Student: The target is an Ig-like domain-containing protein from Clupeocephala, possibly one domain of it: MLILFPSNTYLLLININCASCSCLHGTEELICTANLLVIPSKKPHFTQKLEDMDVCVGETSRFAVVVDGKPDPVILWYKDNILLAESSHFTFVYDDRECSLVILNAQSEDEGVYTCTAKNLAGSVSCKAELTVHTGE

The starting binder is a nanobody, numbered sequentially along its chain: QVQLQESGGGLVQAGGSLRLSCKASGITLSTYDTTWYRQAPGKERELVALIDRNGNTYTVDSVKGRFTISRDNVQNTVYLEMNNLKPEDTAVYYCNADLSEDDEDYWGQGTQVTVSS

A model of the two together, with the target as the first chain:
Amino acid sequence: MLILFPSNTYLLLININCASCSCLHGTEELICTANLLVIPSKKPHFTQKLEDMDVCVGETSRFAVVVDGKPDPVILWYKDNILLAESSHFTFVYDDRECSLVILNAQSEDEGVYTCTAKNLAGSVSCKAELTVHTGE
Amino acid sequence: QVQLQESGGGLVQAGGSLRLSCKASGITLSTYDTTWYRQAPGKERELVALIDRNGNTYTVDSVKGRFTISRDNVQNTVYLEMNNLKPEDTAVYYCNADLSEDDEDYWGQGTQVTVSS
């Protein structure tokens, strides 16, 4: 059972052990013990935010953020408020706390506003940047 | 005043299906990102699926193809359709509604899902 406290700390009951015991009067009692694990949580925080980028058609673009948070946040990438999925065109790369969106073979329709949202059970945070795609000149 | 109420949990045999509901009052879910989390005994609460305010959906790899998240704006309810359930899906499932811009974060009290072999 998870119990959340309002100050970014939560408690996790683990290793719940119950045993019966007999009393002198023949009454059985269930004695349960549990380890109380206090797991600190921290809302995600970008230590490096997205930056605007310029690329030429056909080139590869890489957006990167550095994010801190506990538990490790899920990273969601958007283009113009549309959630992106991994594909032959978009690749997500995670290395330590660095999270990257790689756009392969950029085209003019890739131009727009990109958003990175980091979310964990303690909250969420977002940052945005623009990609400009030049048509060869 | 804001309430998220989960329902639809229960006991099901492996291979079975359940549909969870998260009904909101005091907020309009179509303006929030709504996330299903789950927590098995002795484990951390983990994200399972998300539907954003624009209707985009995300599911984690462990349930991809089996779980589907959706929203009914008229009923102000988000659903999690769970198919081909496995014993490892046994957990309390929690609904979360959240706006990162306004630092608003709401949770339901959870609904138990138990998958027997």

Tutor: These structures and binding outcomes are model predictions, so experiments could show something different.

Student: The first candidate has serine in place of the binder's Asn56, a CDR2 residue that hydrogen-bonds to the backbone of target Asn81 and rests against Ile82 and Leu83. Does it hold the target any differently?

Tutor: Yes, its predicted hold is far weaker, and no reliable bound arrangement emerges. Serine may be too short to reach that loop's backbone. The starting design remains the template, the one we build on.

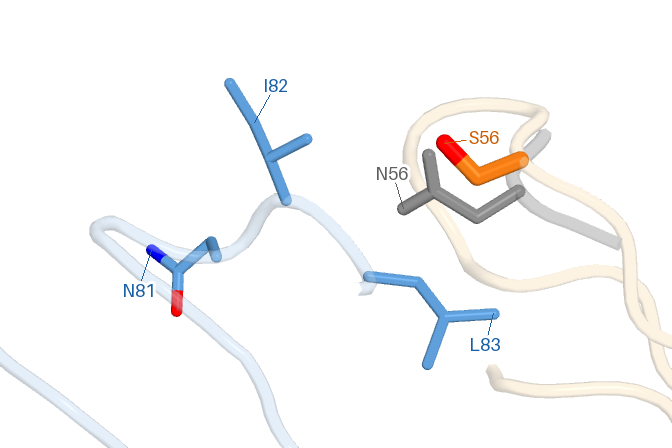
Serine in place of Asn56 near target Asn81, Ile82 and Leu83, with the old side chain gray, the new one orange and target residues blue. In every panel, a dashed line is a polar contact in that particular model; the text follows the consensus of the predictions, so the two can differ.

Student: In CDR3, Ser100 lies against target Ser124. Does valine in its place strengthen binding?

Tutor: Yes, predicted binding improves. Valine touches target Ser124 and Val125, so its branched, nonpolar side chain probably covers this strand better. Binder Asn56 gains a hydrogen bond to the backbone of target Leu83, while binder Asn96 loses one to target Lys119. This becomes the template.

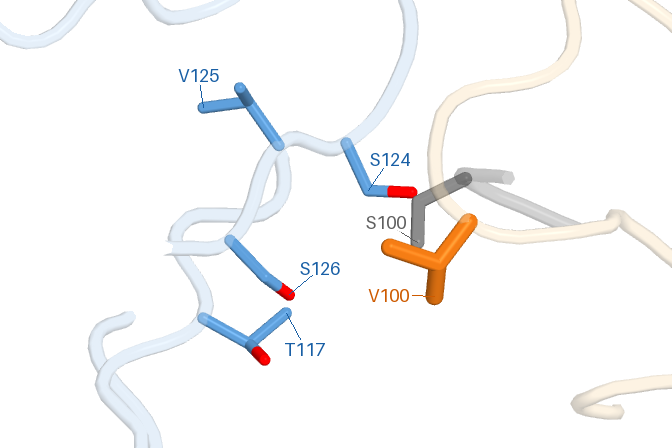
Valine in place of Ser100, with target Thr117, Ser124, Val125 and Ser126.

Student: Thr35 in CDR1 sits against target Lys119. Would serine in its place bind more weakly or more strongly than the template?

Tutor: More weakly, the prediction says. Serine only grazes the lysine, presumably for want of threonine's methyl group. Binder Asn96 regains its bond to that lysine, but binder Tyr37 loses its contacts with target Asn120 and Leu121. We keep threonine.

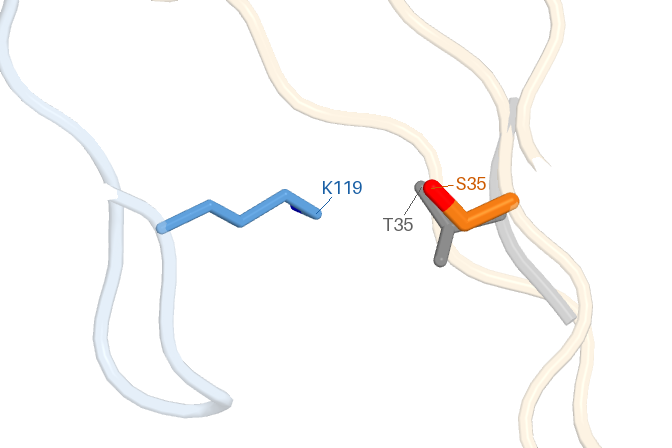
Serine in place of Thr35, with target Lys119.

Student: Now take glycine in place of Tyr58, glutamine in place of Asp98 and glutamate in place of Asp103. Tyr58, in CDR2, covers target Val74 and Leu76. In CDR3, Asp98 pairs with target Lys119 and hydrogen-bonds to Ser124, while Asp103 pairs with target Lys43. Does the hold change?

Tutor: Yes, it is predicted to be far weaker, with no dependable placement on the target. Losing a ring, removing a charge and lengthening an acid could each matter, but this candidate cannot separate them. The template stays.

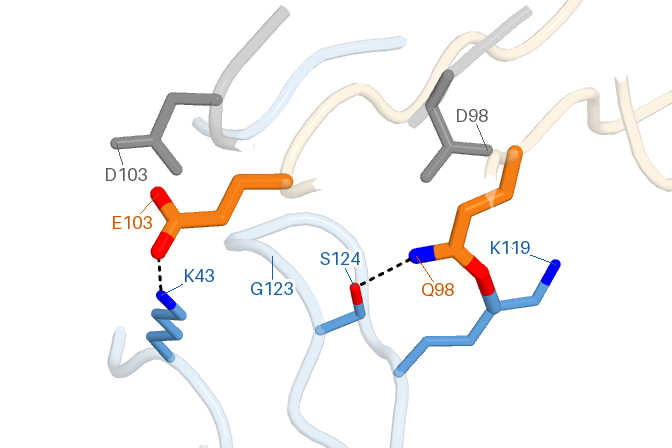
Glutamine in place of Asp98 and glutamate in place of Asp103, with target Lys43, Lys119, Gly123 and Ser124.

Student: Asn56 now hydrogen-bonds to the backbone of target Asn81 and Leu83, and touches Ile82 and Leu83. Does leucine in its place strengthen binding?

Tutor: No, predicted binding falls sharply, and the complex is too uncertain to read. Leucine is close to asparagine in size but its side chain cannot form hydrogen bonds. Together with serine, this suggests the loop needs a polar group with enough reach. Asparagine stays.

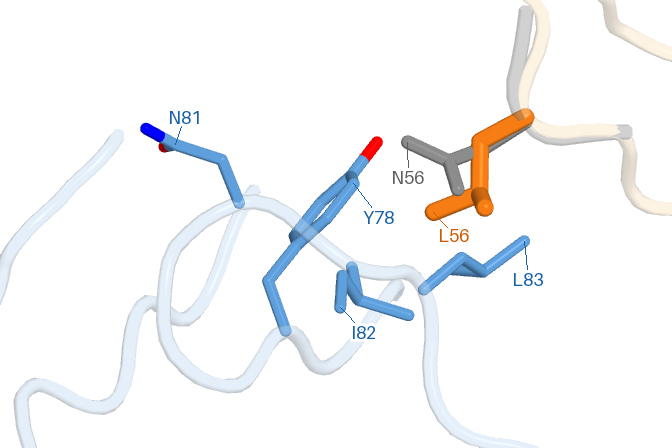
Leucine in place of Asn56, laid onto the earlier design's pose, with target Tyr78, Asn81, Ile82 and Leu83.

Student: Leu50 in CDR2 nestles against target Leu76 and Lys119. Would alanine in its place be weaker or stronger?

Tutor: Much weaker, most likely, and no convincing complex is predicted. Alanine probably leaves a gap where leucine meets the target's leucine and the lysine's hydrocarbon stem. We keep Leu50.

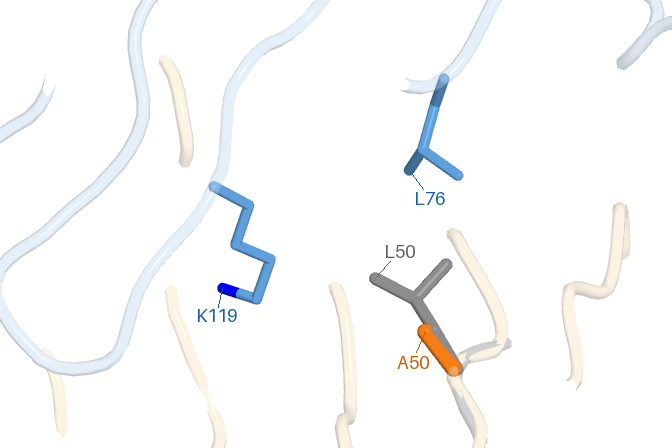
Alanine in place of Leu50, laid onto the earlier design's pose, with target Leu76 and Lys119.

Student: With only threonine in place of Tyr58, the ring over target Val74 and Leu76, does the binder hold on differently?

Tutor: Yes, it is expected to lose much of its hold, and its position becomes uncertain. A small, partly polar side chain seems unable to cover that hydrophobic patch. Tyrosine stays.

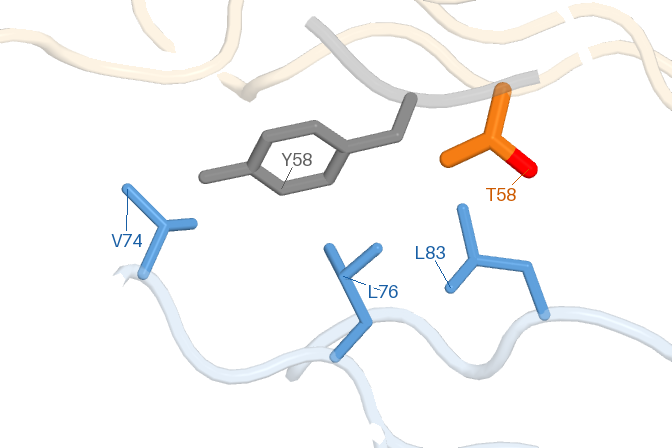
Threonine in place of Tyr58, with target Val74, Leu76 and Leu83.

Student: Glu101 in CDR3 bonds backbone to backbone with target Ser124, touches Val125 and hydrogen-bonds to the backbone of Ser126. Does aspartate in its place strengthen binding?

Tutor: Yes, by a large predicted margin. Aspartate keeps those interactions, settles against target Ser126 and adds a hydrogen bond to its side chain. The binder shifts, and its Val100 reaches that serine too. The shorter acid probably lets the loop fit the strand more closely. This is the new template.

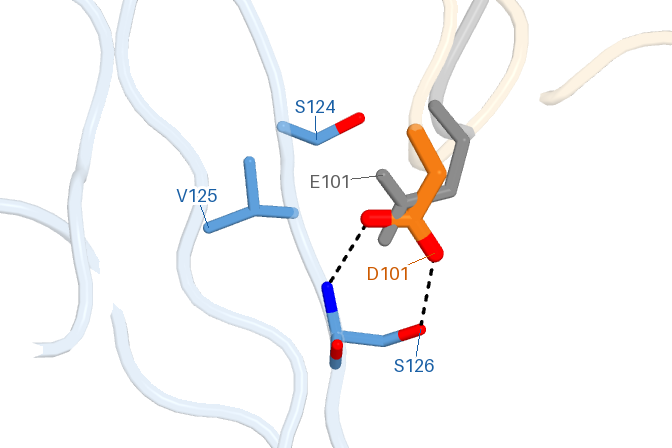
Aspartate in place of Glu101, with target Ser124, Val125 and Ser126.

Student: Would phenylalanine in place of Tyr58, which lies on target Val74 and Leu76, be weaker or stronger?

Tutor: Probably neither, as the predictions are roughly equal. Phenylalanine covers the same residues, suggesting that the ring matters and the hydroxyl adds little. The template keeps tyrosine.

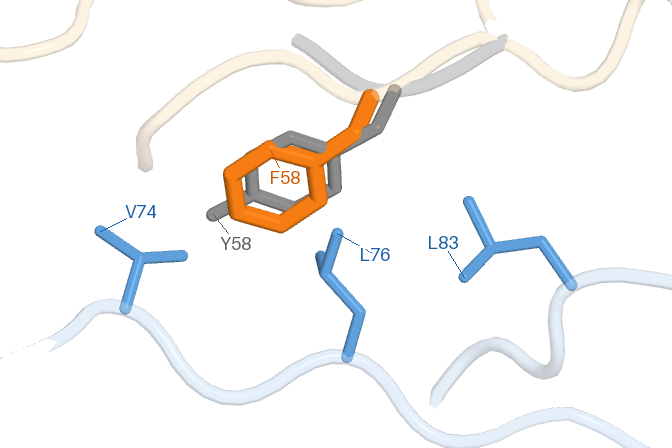
Phenylalanine in place of Tyr58, with target Val74, Leu76 and Leu83.

Student: Next come tryptophan in place of Asn54, glutamine in place of Asn56 and glutamate in place of Asp102. Asn54, in CDR2, only brushes target Asn81, and Asn56 grips the target loop from Asn81 to Leu83. Asp102, in CDR3, skims target Lys43 and Ser124. Is the hold any different?

Tutor: Yes, it is predicted to be better. Tryptophan lies against target Tyr78 and Asn81, glutamine preserves asparagine's contacts, and glutamate remains peripheral. Binder Asp52 gains a hydrogen bond to target Tyr78, while binder Val100 leaves target Ser126. The broad new ring is a plausible contributor, but no substitution is tested alone. All three enter the template.

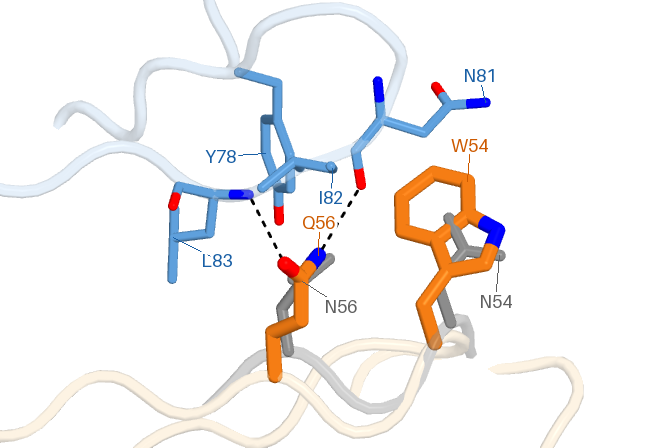
Glutamine in place of Asn56 and tryptophan in place of Asn54, with target Tyr78, Asn81, Ile82 and Leu83.

Student: Consider asparagine in place of Trp54, isoleucine in place of Val100 and tyrosine in place of Glu102. Trp54 touches target Tyr78 and Asn81, Val100 touches target Thr117, Ser124 and Val125, and Glu102 skims target Lys43 and Ser124. Does this strengthen binding?

Tutor: No, predicted binding is far weaker. Asparagine hardly reaches target Asn81, isoleucine keeps valine's partners, and tyrosine finds no lasting contact. Binder Asp52 loses its bond to target Tyr78, and binder Asp101 fits less closely against target Ser126. That is consistent with a useful tryptophan, though the other substitutions could share the blame. The template is unchanged.

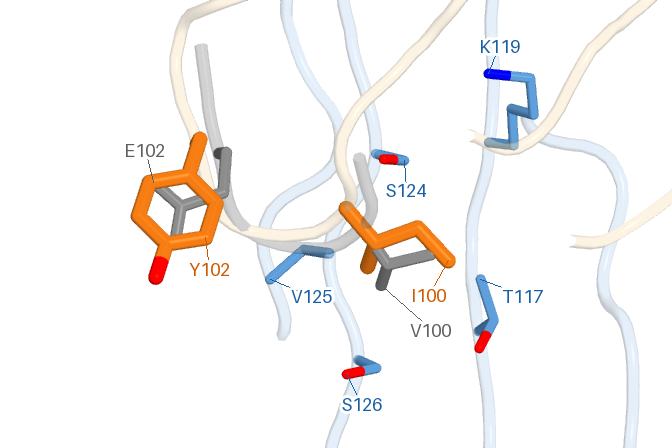
Isoleucine in place of Val100 and tyrosine in place of Glu102, with target Thr117, Lys119, Ser124, Val125 and Ser126.

Student: Would serine in place of Val100, which rests on target Thr117, Ser124 and Val125, be weaker or stronger?

Tutor: Weaker, according to the prediction. Serine gives up that packing and hydrogen-bonds to target Ser126, while binder Asp101 loses its bond to that residue's side chain. Binder Thr35, Tyr37 and Asn96 gain contacts with target Lys119, apparently without compensating. Nonpolar bulk again seems useful here, so valine stays.

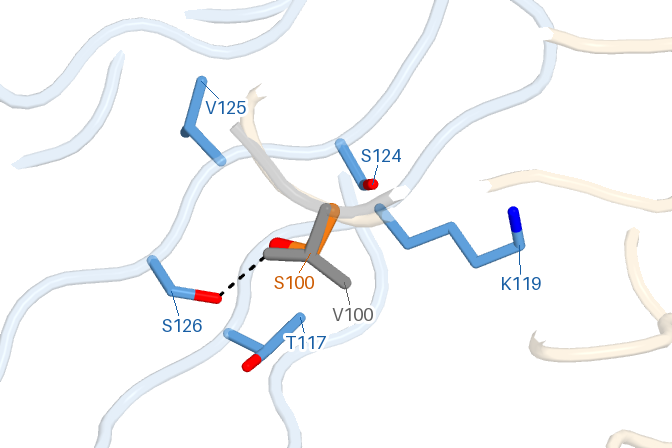
Serine in place of Val100, with target Thr117, Lys119, Ser124, Val125 and Ser126.

Student: Asp101 hydrogen-bonds to target Ser124 and Ser126 and lies against Val125 and Ser126. With serine in its place, does the hold change?

Tutor: Yes, the predicted hold loosens. Serine still bonds to target Ser124 and the backbone of Ser126, but loses the packing and the bond to Ser126's side chain. Binder Val100 also slips off target Ser124 and Val125. Serine may be too small to seat the loop, and we keep aspartate.

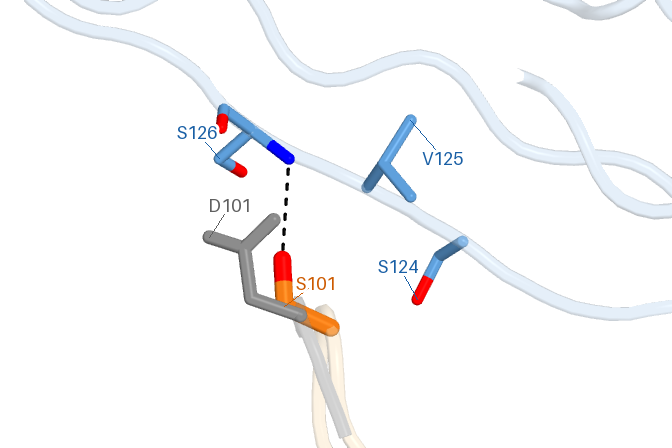
Serine in place of Asp101, with target Ser124, Val125 and Ser126.

Student: Leu99 in CDR3 makes only glancing contact with target Ser124. Does tyrosine in its place strengthen binding?

Tutor: No, predicted binding stays about where it is. Tyrosine is just as marginal, so its ring probably has little to rest on. Binder Tyr37 gains a bond to the backbone of target Leu121 without evident benefit. Leucine stays.

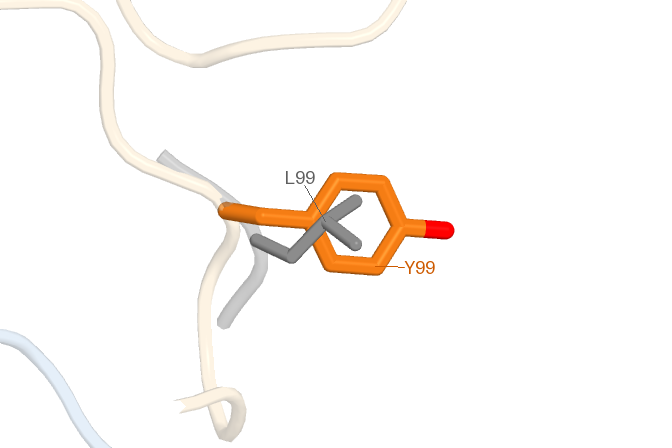
Tyrosine in place of Leu99, with no target residue close enough to be drawn.

Student: What about tryptophan in place of Asp98, glutamate in place of Asp101 and aspartate in place of Glu102? Asp98 binds target Lys119 and Ser124, Asp101 follows the target strand from Ser124 to Ser126, and Glu102 skims target Lys43 and Ser124. Weaker or stronger?

Tutor: Far weaker, by prediction. Tryptophan touches target Thr117, Lys119 and Ser124 but cannot form the salt bridge. Glutamate loses the side-chain bond to target Ser126, and Asp102 has no stable partner. In the binder's framework, Tyr37 lets go of target Asn120 and Leu121, and Glu44 of target Tyr10. The earlier comparison at position 101 makes glutamate a suspect, but the effects are entangled. We keep the template.

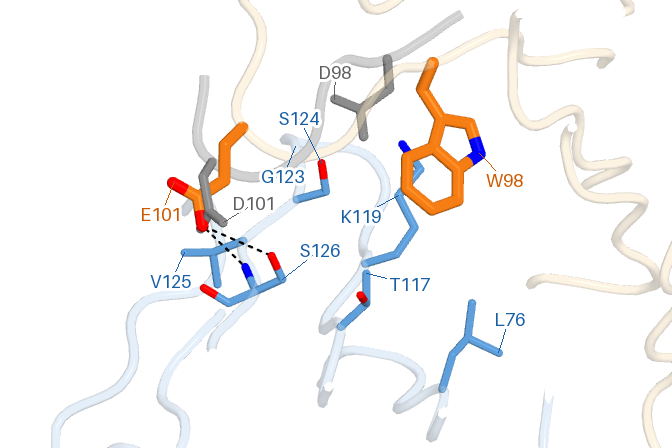
Glutamate in place of Asp101 and tryptophan in place of Asp98, with target residues including Lys119, Ser124 and Ser126.

Student: With methionine in place of Asp101, which hydrogen-bonds along that same target strand, does the binder hold on differently?

Tutor: Yes, it is expected to hold less well. Methionine merely leans on target Ser126, the hydrogen bonds disappear, and binder Val100 loses target Thr117 and Val125. Alongside glutamate and serine, this suggests that both length and polar chemistry matter. Aspartate stays.

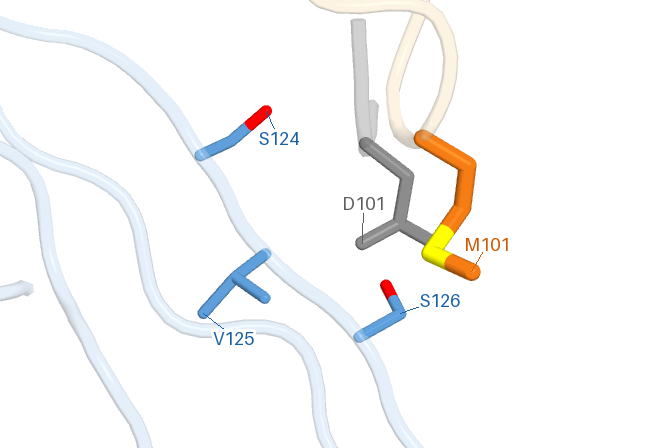
Methionine in place of Asp101, with target Ser124, Val125 and Ser126.

Student: In the current template, Tyr58 still covers target Val74 and Leu76. Does phenylalanine in its place strengthen binding here?

Tutor: No, predicted binding is again about equal. The ring keeps both partners, and binder Gln39 picks up target Leu2. The hydroxyl still looks dispensable, but tyrosine remains in the template.

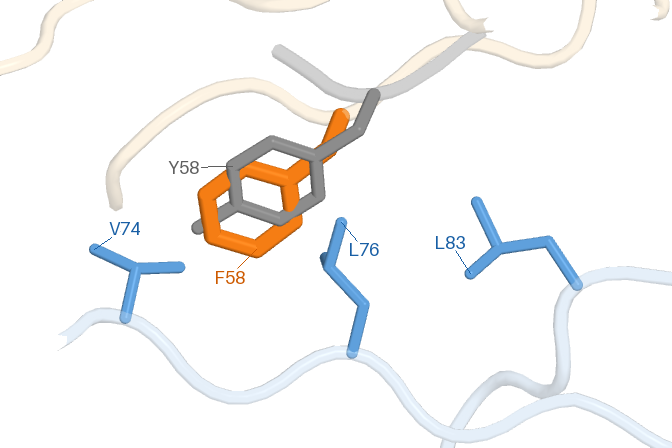
Phenylalanine in place of Tyr58 in the later template, with target Val74, Leu76 and Leu83.

Student: Thr35 now only grazes target Lys119. Would asparagine in its place be weaker or stronger?

Tutor: Probably neither, with similar binding predicted. Asparagine also just brushes the lysine, and binder Tyr37 adds a bond to the backbone of target Leu121. Serine's setback comes in an earlier template where threonine sits closer, so this position's importance may depend on context. Threonine stays.

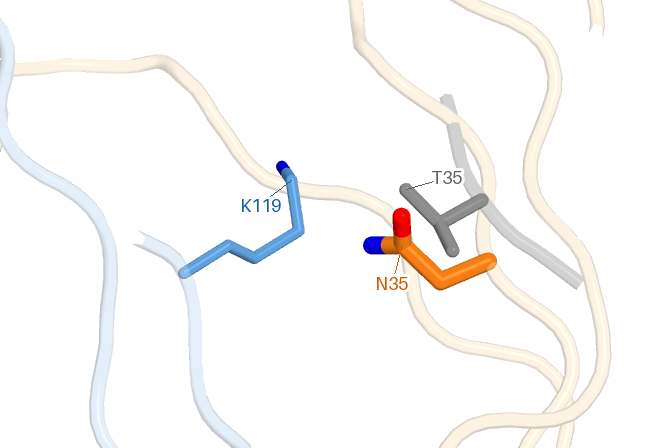
Asparagine in place of Thr35, with target Lys119.

Student: Which design is best overall?

Tutor: The template with Trp54, Gln56, Val100, Asp101 and Glu102. It forms a confidently modelled interface and is predicted to bind far better than the start: QVQLQESGGGLVQAGGSLRLSCKASGITLSTYDTTWYRQAPGKERELVALIDRWGQTYTVDSVKGRFTISRDNVQNTVYLEMNNLKPEDTAVYYCNADLVDEDEDYWGQGTQVTVSS

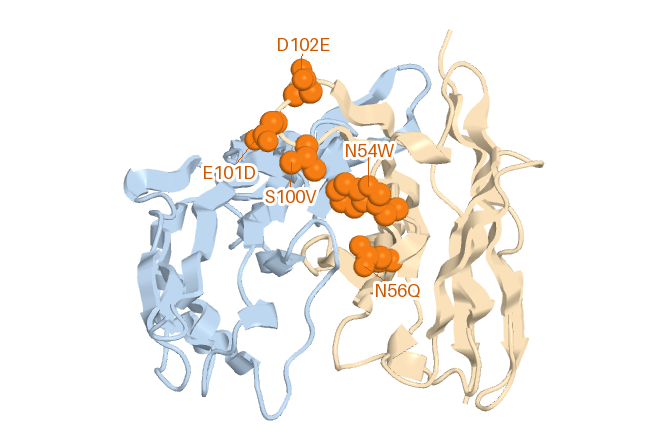
The final complex, with the target pale blue, the binder pale orange and side chains that differ from the start as orange spheres.

Student: So what does this target want from a binder?

Tutor: The predictions favor hydrophobic cover for target Val74 and Leu76, from an aromatic ring at binder position 58 and leucine at 50. They favor an amide at 56 for the backbone of target Asn81 and Leu83, and possibly tryptophan at 54 against target Tyr78. Along the target strand from Ser124 to Ser126, they favor valine at 100 and a short acid, aspartate, at 101.

Binder Asp33, Asp98 and Asp103 pair with the target's lysines, and framework Tyr37, Leu47 and Trp107 add packing, though none is tested alone. Positions 99 and 102 make little contact. The predictions argue against small side chains at 50 and 58, serine or leucine at 56, serine at 35 or 100, and glutamate, serine or methionine at 101.